Researcher: The target is a metal-dependent transcriptional regulator from a Thermoprotei archaeon.

Target sequence: MPNSYISIIMGICTKQKYVHMHRKNSALPRTLTPKLENYLKAIYFIQRREGKATVKKIALALGVKVPSASEAVKRLMRAGMIRHENYGEVSLTEKGMKVVKELEERYRSILSFLNEVLGIDQDLAAKESCILEHLISKETALRMASLTRKLKEKRALKSCS

Starting binder sequence: DDDFFDRLLDDIKDSPFLRRFFRRLYDAYRSGMNGPEFILFFLRLLENDDDFFDFFDDDDDLERLFDYFQSFYHYYYGNQ

In silico complex, binder last:
């Protein structure tokens, strides 16, 4: 598992402030806060790595206290994002998995734009994309992906000339 | 007394859009935004103004915008 992804999940995203900004009206309202979205990603990571997620493992992975993780887990269950398993374990529902996959797509689009179009150093671009995936609309992330592809193709043609 | 920004404004004097855009970026820098806050501010400017994406449908116009942004960011937020 990439070290940058683990660093993002284990604390940087959940403890970093983000700028409150108005979103364009073209995006649907989010059902989860950025903080809860990070808990959902942590559960996804733990499941892939270890096969089962518990409140204790989630708290450890995110660097938070167990009562905070327990509250977040209860909220994610009420939102239908995770379900209870045997022995205090939780897992993602199909709805929860869809949210995580959409966040990963936005992350990749933002990262490529920051690094390849704006020339921002890879490590900083990864750190900022971790924050921005929660704040940037799907429409804007798709525009970023399109611009990145367009400019990479243009730069590749200039190199061949 | 900011020679870099004055030169940038001269370089883009032909474009009221670019001059207004980079003035807003300069004001954000002067307000004390750190690098991550500044990047978020830039992206929110792009998101809130669809006309910037539509105005820059020409690849050369987009490269000009991003080249000047890269120079601006490097100068004020680079590892100096």
């Amino acid at each position: 598992m990439p070290n940058s992804y683990i660093s993002i999940i284990m604390g940087i995203c959940t403890k970093q402030k983000y700028v409150h900004m108005h979103r364009k009206n073209s995006a649907l309202p989010r059902t989860l806060t950025p903080k809860l979205e990070n808990y959902l990603k942590a559960i996804y990571f733990i499941q892939r790595r270890e096969g089962k997620a518990t409140v204790k493992k989630i708290a450890l992975a995110l660097g938070v206290k167990v009562p905070s993780a327990s509250e977040a887990v209860k909220r994610l269950m009420r939102a239908g994002m995770i379900r209870h398993e045997n022995y205090g374990e939780v897992s993602l529902t199909e709805k929860g998995m869809k949210v995580v996959k959409e966040l990963e797509e936005r992350y990749r689009s933002i990262l490529s734009f920051l690094n390849e179009v704006l020339g921002i150093d890879q490590d900083l671009a990864a750190k900022e994309s971790c924050i921005l995936e929660h704040l940037i609309s799907k429409e804007t992330a798709l525009r970023m992906a399109s611009l990145t592809r367009k400019l990479k193709e243009k730069r590749a043609l200039k190199s061949c000339s | 007394d900011d020679d870099f920004f004055d030169r940038l404004l001269d370089d883009i004097k032909d474009s009221p859009f670019l001059r207004r855009f980079f003035r807003r970026l300069y004001d954000a820098y002067r307000s004390g935004m750190n690098g991550p806050e500044f990047i978020l501010f830039f992206l929110r400017l792009l998101e809130n103004d669809d006309d910037f994406f539509d105005f820059f449908d020409d690849d050369d116009d987009l490269e000009r915008l991003f080249d000047y942004f890269q120079s601006f960011y490097h100068y004020y937020y680079g590892n100096q």

Modeller: Every structure and outcome here is computed, not measured by experiment.

Researcher: Is L43D with E63K a predicted improvement over the starting binder?

Modeller: No, it's a step backward, with no reliable pose. Binder L43 sits against target F113, L132 and M144, a greasy patch ill suited to aspartate. Binder E63 pairs with target K154 and K158, which could repel a lysine. Either edit might be responsible. The start remains the running best.

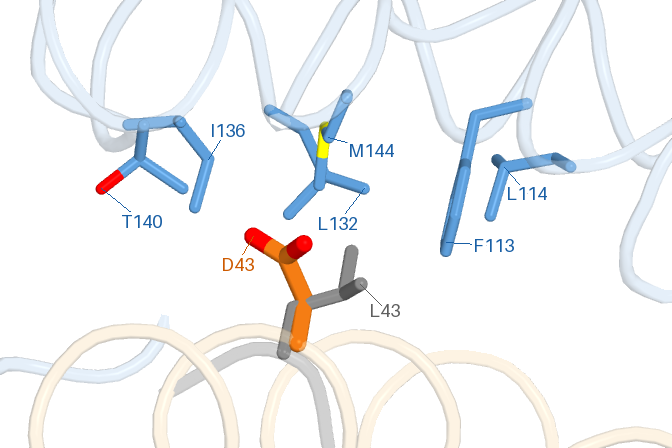
L43D is laid onto the earlier pose near target F113, L132 and M144, with the old side chain gray, the new one orange and target residues blue. In every panel, a dashed line is a polar contact in that particular model; the text counts only contacts that most of the models share.

Researcher: Would dropping the L46E, N48T and F69V candidate mean missing a better binder?

Modeller: No, it's predicted to bind about the same. Binder positions 46 and 48 gain contacts, E46 with target R143 and T48 faintly with target K24, while V69 meets target L118 as F69 does. A smaller hydrophobe seems tolerable there, but the edits aren't kept.

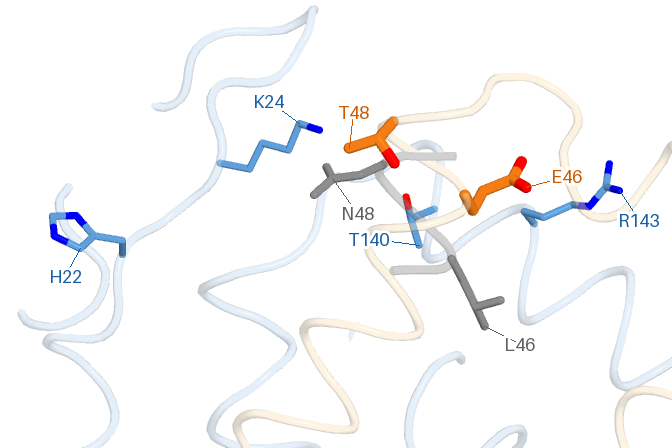
L46E and N48T are shown with target K24, T140 and R143.

Researcher: Does combining F41Y, R44M and F69R enhance predicted affinity?

Modeller: No, it's diminished, and the pose is uncertain. Binder F41 has no steady contact, but methionine cannot replace R44's hydrogen bond to the backbone of target M21. F69R also puts a charge beside target L118. I can't separate those possible costs.

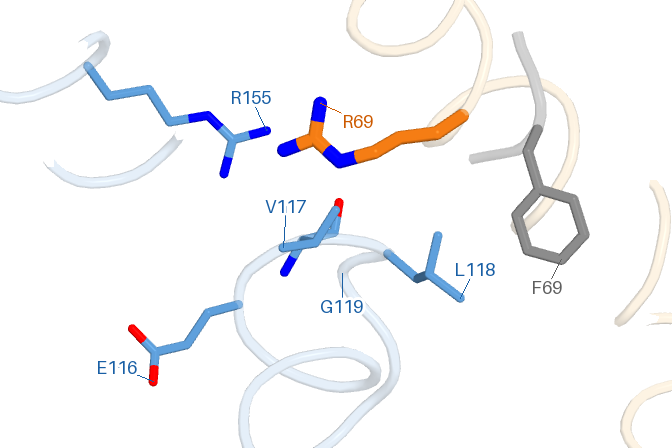
F69R is laid onto the earlier pose near target V117, L118 and R155.

Researcher: Choose one label for L40Y with D60Y: beneficial, detrimental or neutral.

Modeller: Neutral, by prediction. Binder Y40 keeps leucine's contacts with target L132 and L135, reaches M21 and hydrogen-bonds to the H22 backbone. Binder Y60 gives up aspartate's salt bridge to target K154. Gain and loss may cancel, and the running best stands.

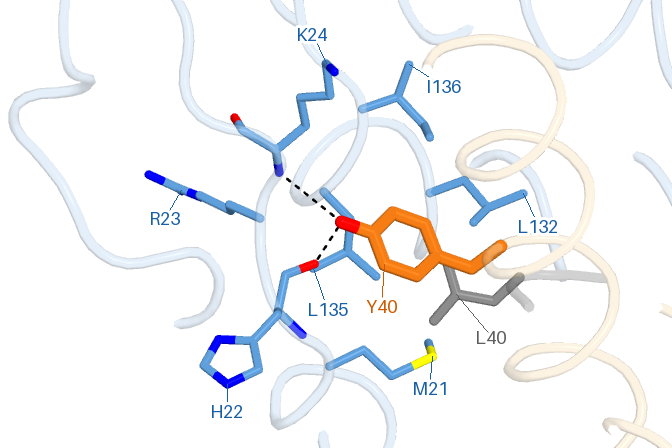
L40Y is shown with target M21, H22, L132 and L135.

Researcher: Can I39Q, R44K and D59Y together be regarded as beneficial for engaging the target?

Modeller: No, they're predicted to be detrimental, leaving no dependable pose. Glutamine makes the binder's contact with target I120 polar, lysine may miss arginine's bond to the target M21 backbone, and tyrosine cannot form aspartate's salt bridge with target K150. Any of these could contribute.

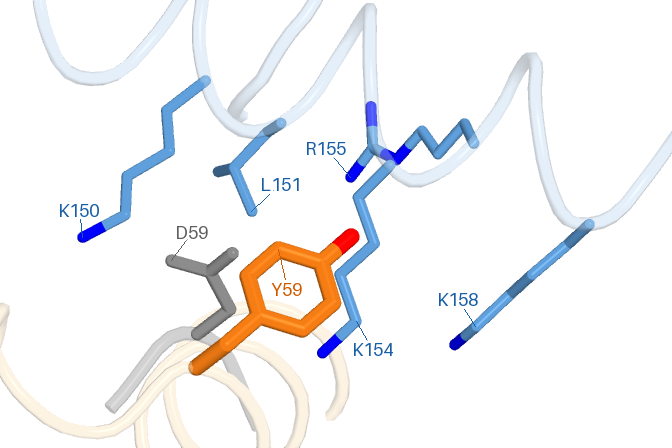
D59Y is laid onto the earlier pose near target K150 and K154.

Researcher: Would a candidate with F41L, F42Y and L62M outcompete the running best?

Modeller: No, it's expected to lose, and its placement is unclear. Binder F42 rests on target L118 and binder L62 on target L147, while F41 makes no lasting contact. A hydroxyl or a more flexible chain might fit those leucines poorly, though the contacts don't identify a cause.

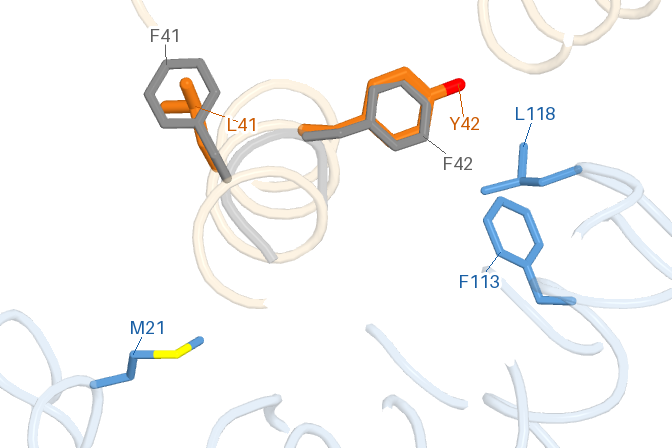
F42Y and F41L are shown with target M21, F113 and L118.

Researcher: Is D3E an improvement over the running best?

Modeller: No, it's computed to be on par. Position 3, in the binder's first helix, keeps its charge and has no steady target contact either way. The starting design stays.

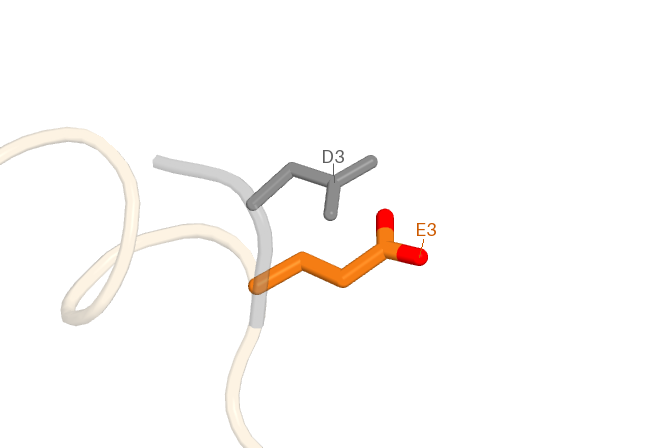
D3E is shown with no target residue close enough to draw.

Researcher: Would dropping the A28G, E47F and H74N candidate mean missing a better binder?

Modeller: Yes, keep it; it's predicted to bind better and becomes the running best. Binder E47 hydrogen-bonds to target S137 and T140. F47 instead lies across T140, R143, M144 and L147, with its backbone bonding to R143. Binder D59 and D60 gain salt bridges to target K154 and K158 respectively, while binder E63 loses its bridge to K154 and I39 leaves target I120.

The ring covering nonpolar surface is a plausible explanation, since binder positions 28 and 74 lack steady contacts before and after, but this candidate doesn't isolate it.

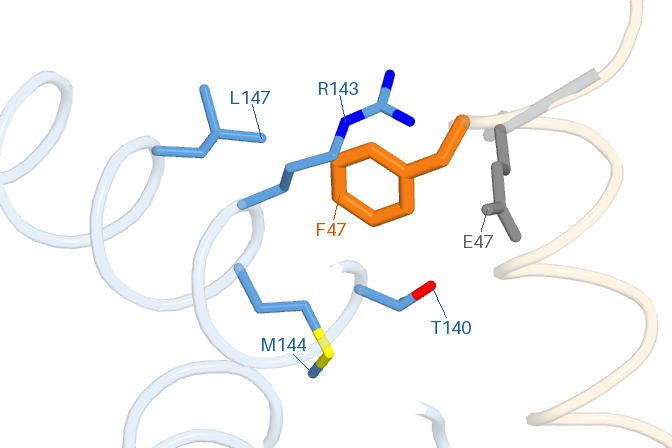
E47F is shown with target T140, R143, M144 and L147, the old binder laid onto the new pose.

Researcher: Does L43W enhance affinity over this running best?

Modeller: No, predicted affinity is diminished. Binder L43 now touches target F113, I136 and M144. Tryptophan trades I136 for T140 and R143, and binder F47 loses both its M144 contact and its bond to R143. The larger ring probably crowds its neighbour, so leucine stays.

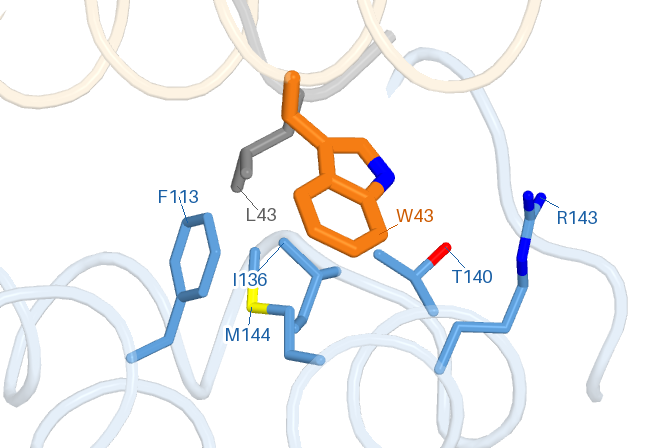
L43W is shown with target F113, I136, T140, R143 and M144.

Researcher: Which label fits D3E with F21L: beneficial, detrimental or neutral?

Modeller: Beneficial, by prediction, and both edits carry forward. Neither binder position contacts the target steadily, before or after. Elsewhere, binder D50 gains a salt bridge to target R143 and binder F53 meets target L147. D3E alone was neutral on the starting design, so F21L may be adjusting the binder's own packing, but the contacts don't establish that.

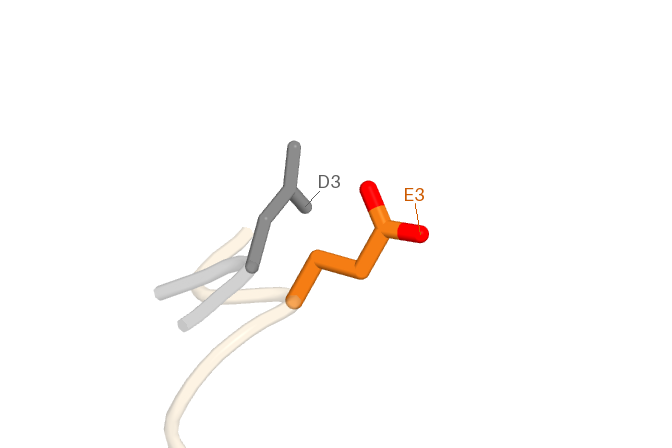
D3E appears with no target residue near enough to draw.

Researcher: Can G35A, I39L and F47I be regarded as beneficial?

Modeller: No, they're predicted to be strongly detrimental, with no trustworthy pose. Binder G35 grazes target E128, where a methyl might not fit. Binder I39 nestles against target L114 and L132, and F47 spans target F113, T140, R143, M144 and L147. The replacements are all nonpolar, suggesting that shape matters, though no single edit can be blamed.

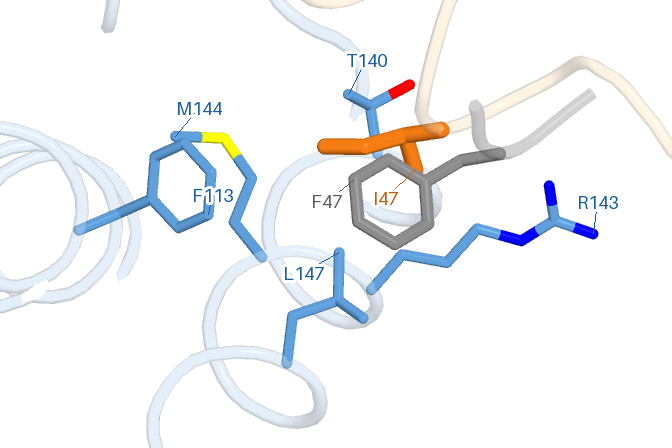
F47I is shown with target F113, T140, R143, M144 and L147.

Researcher: Would D27R outcompete the running best?

Modeller: Plausibly not; the predictions look evenly matched. The charge reverses in the binder's second helix, but neither side chain steadily engages the target. It isn't kept.

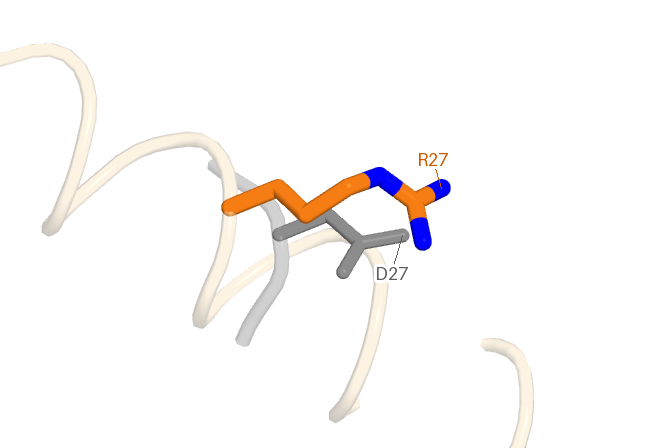
D27R is shown with no target residue in drawing range.

Researcher: Is Q70G an improvement over the running best?

Modeller: Yes, a large predicted improvement, and it becomes the running best. Binder Q70 leans on target L118 and G119 and hydrogen-bonds to the G119 backbone. Glycine only brushes L118 and I120, yet binder N74 now bonds to G119, Y73 reaches target E128, and E63 meets target L151. Binder L43, L46 and F47 lose target F113.

Glycine usually destabilizes a helix, but here removing the side chain may let the binder's fifth helix settle better against the target loop.

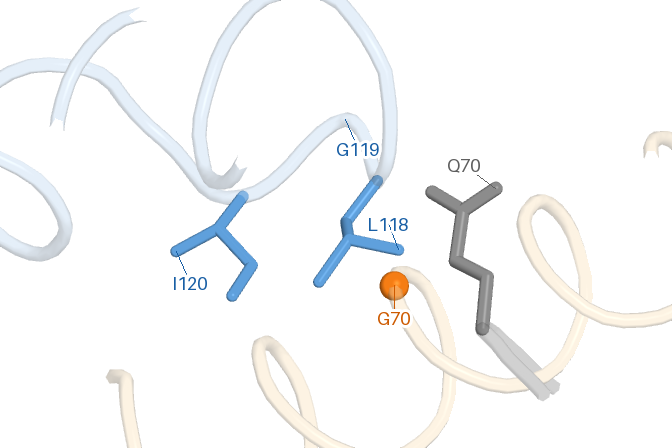
Q70G is shown with target L118, G119 and I120.

Researcher: Would dropping Y73M mean missing a better binder?

Modeller: No, drop it; predicted binding declines sharply. Binder Y73 lies against target I120, L124 and E128 and hydrogen-bonds to E128. Methionine retains I120 and L124 but loses E128 entirely. Binder Y77 picks up target L124, while E63 loses target L151. The site appears to favor tyrosine's pairing of a rigid ring with a polar tip.

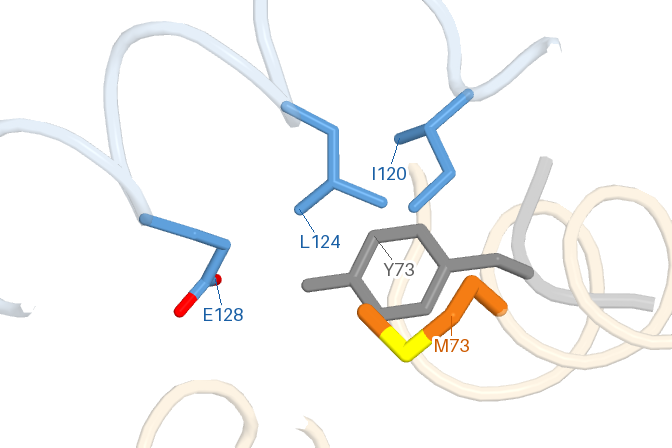
Y73M is shown with target I120, L124 and E128.

Researcher: Does K13R with R44D enhance affinity?

Modeller: No, predicted affinity is comparable, and neither is kept. Both binder positions lack steady contacts before and after, though binder E63 gains contact with target R155. R44's early bond to target M21 is already absent from the running best, which may explain why reversing its charge is tolerated.

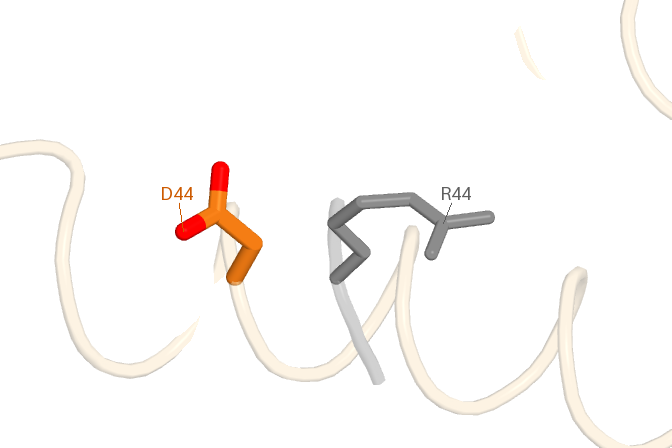
R44D is shown with no target residue close enough to draw.

Researcher: Choose one label for F47E: beneficial, detrimental or neutral.

Modeller: Detrimental, by prediction. Binder F47 covers target T140, R143 and M144. With glutamate restored, the pose shifts: E47 touches target C13, binder L43 leaves target I136 and M144, and binder F53, D59 and L62 move to target M10 or Y5. This single edit suggests that the ring helps anchor the current pose, so F47 stays.

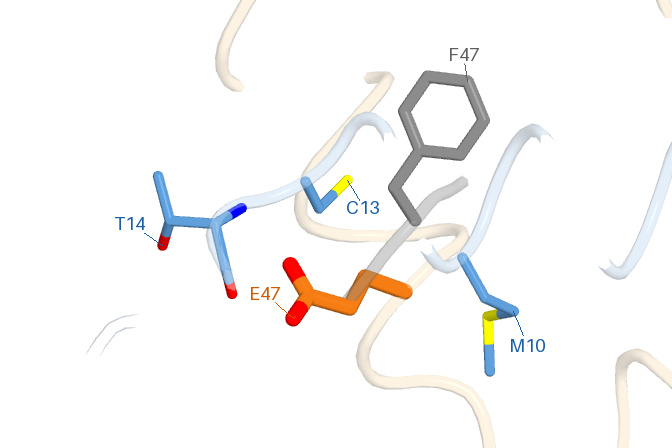
F47E is shown with target M10, C13 and T14, the old binder laid onto the new pose.

Researcher: Can N34T with Y68A be regarded as beneficial?

Modeller: No, the pair is predicted to be inconsequential and isn't kept. Threonine loses the contact that N34, in a binder loop, makes with target Y18. Binder position 68 has no steady contact either way. The Y18 contact therefore looks dispensable.

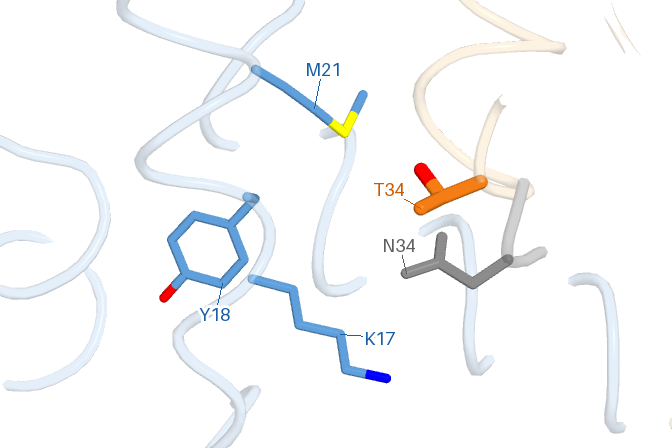
N34T is shown with target K17, Y18 and M21.

Researcher: Which design is best overall?

Modeller: The one carrying D3E, F21L, A28G, E47F, Q70G and H74N. It's predicted to bind far better than the start, with a confidently modelled interface.

Final binder sequence: DDEFFDRLLDDIKDSPFLRRLFRRLYDGYRSGMNGPEFILFFLRLLFNDDDFFDFFDDDDDLERLFDYFGSFYNYYYGNQ

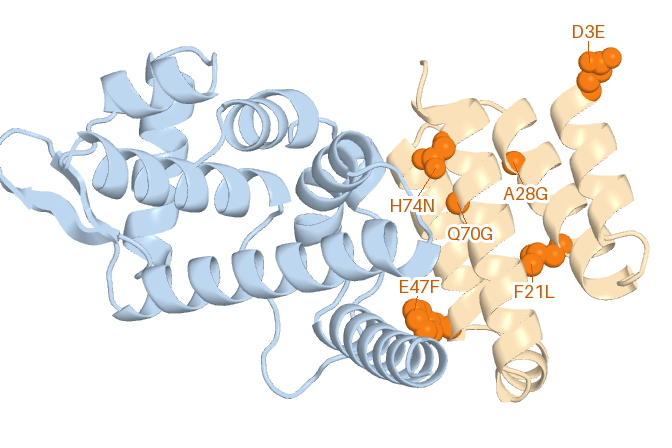
The final complex shows the target in pale blue, the binder in pale orange and side chains that differ from the start as orange spheres.

Researcher: What does this target want from a binder?

Modeller: The predictions favor well-fitted hydrophobic side chains along two binder helices. On the third helix, I39 and L40 cover target L132, a moderately sized L43 meets I136 and M144, and aromatic F47 covers T140, R143 and M144. Binder F42, F66 and F69 surround target L118.

On the fifth helix, they favor glycine at 70 and tyrosine at 73, bonding to target E128, while binder N74 bonds to the target backbone at G119 and D121. Acidic D59, D60 and E63 complement the target's basic stretch of K150, K154, R155 and K158, although none is tested alone.

They argue against tryptophan at binder position 43, glutamate at 47, glutamine at 70 and methionine at 73. Less certainly, because those edits come in groups, they discourage charged or polar residues at 39, 43 and 69 and stripping the negative charge from 59 or 63.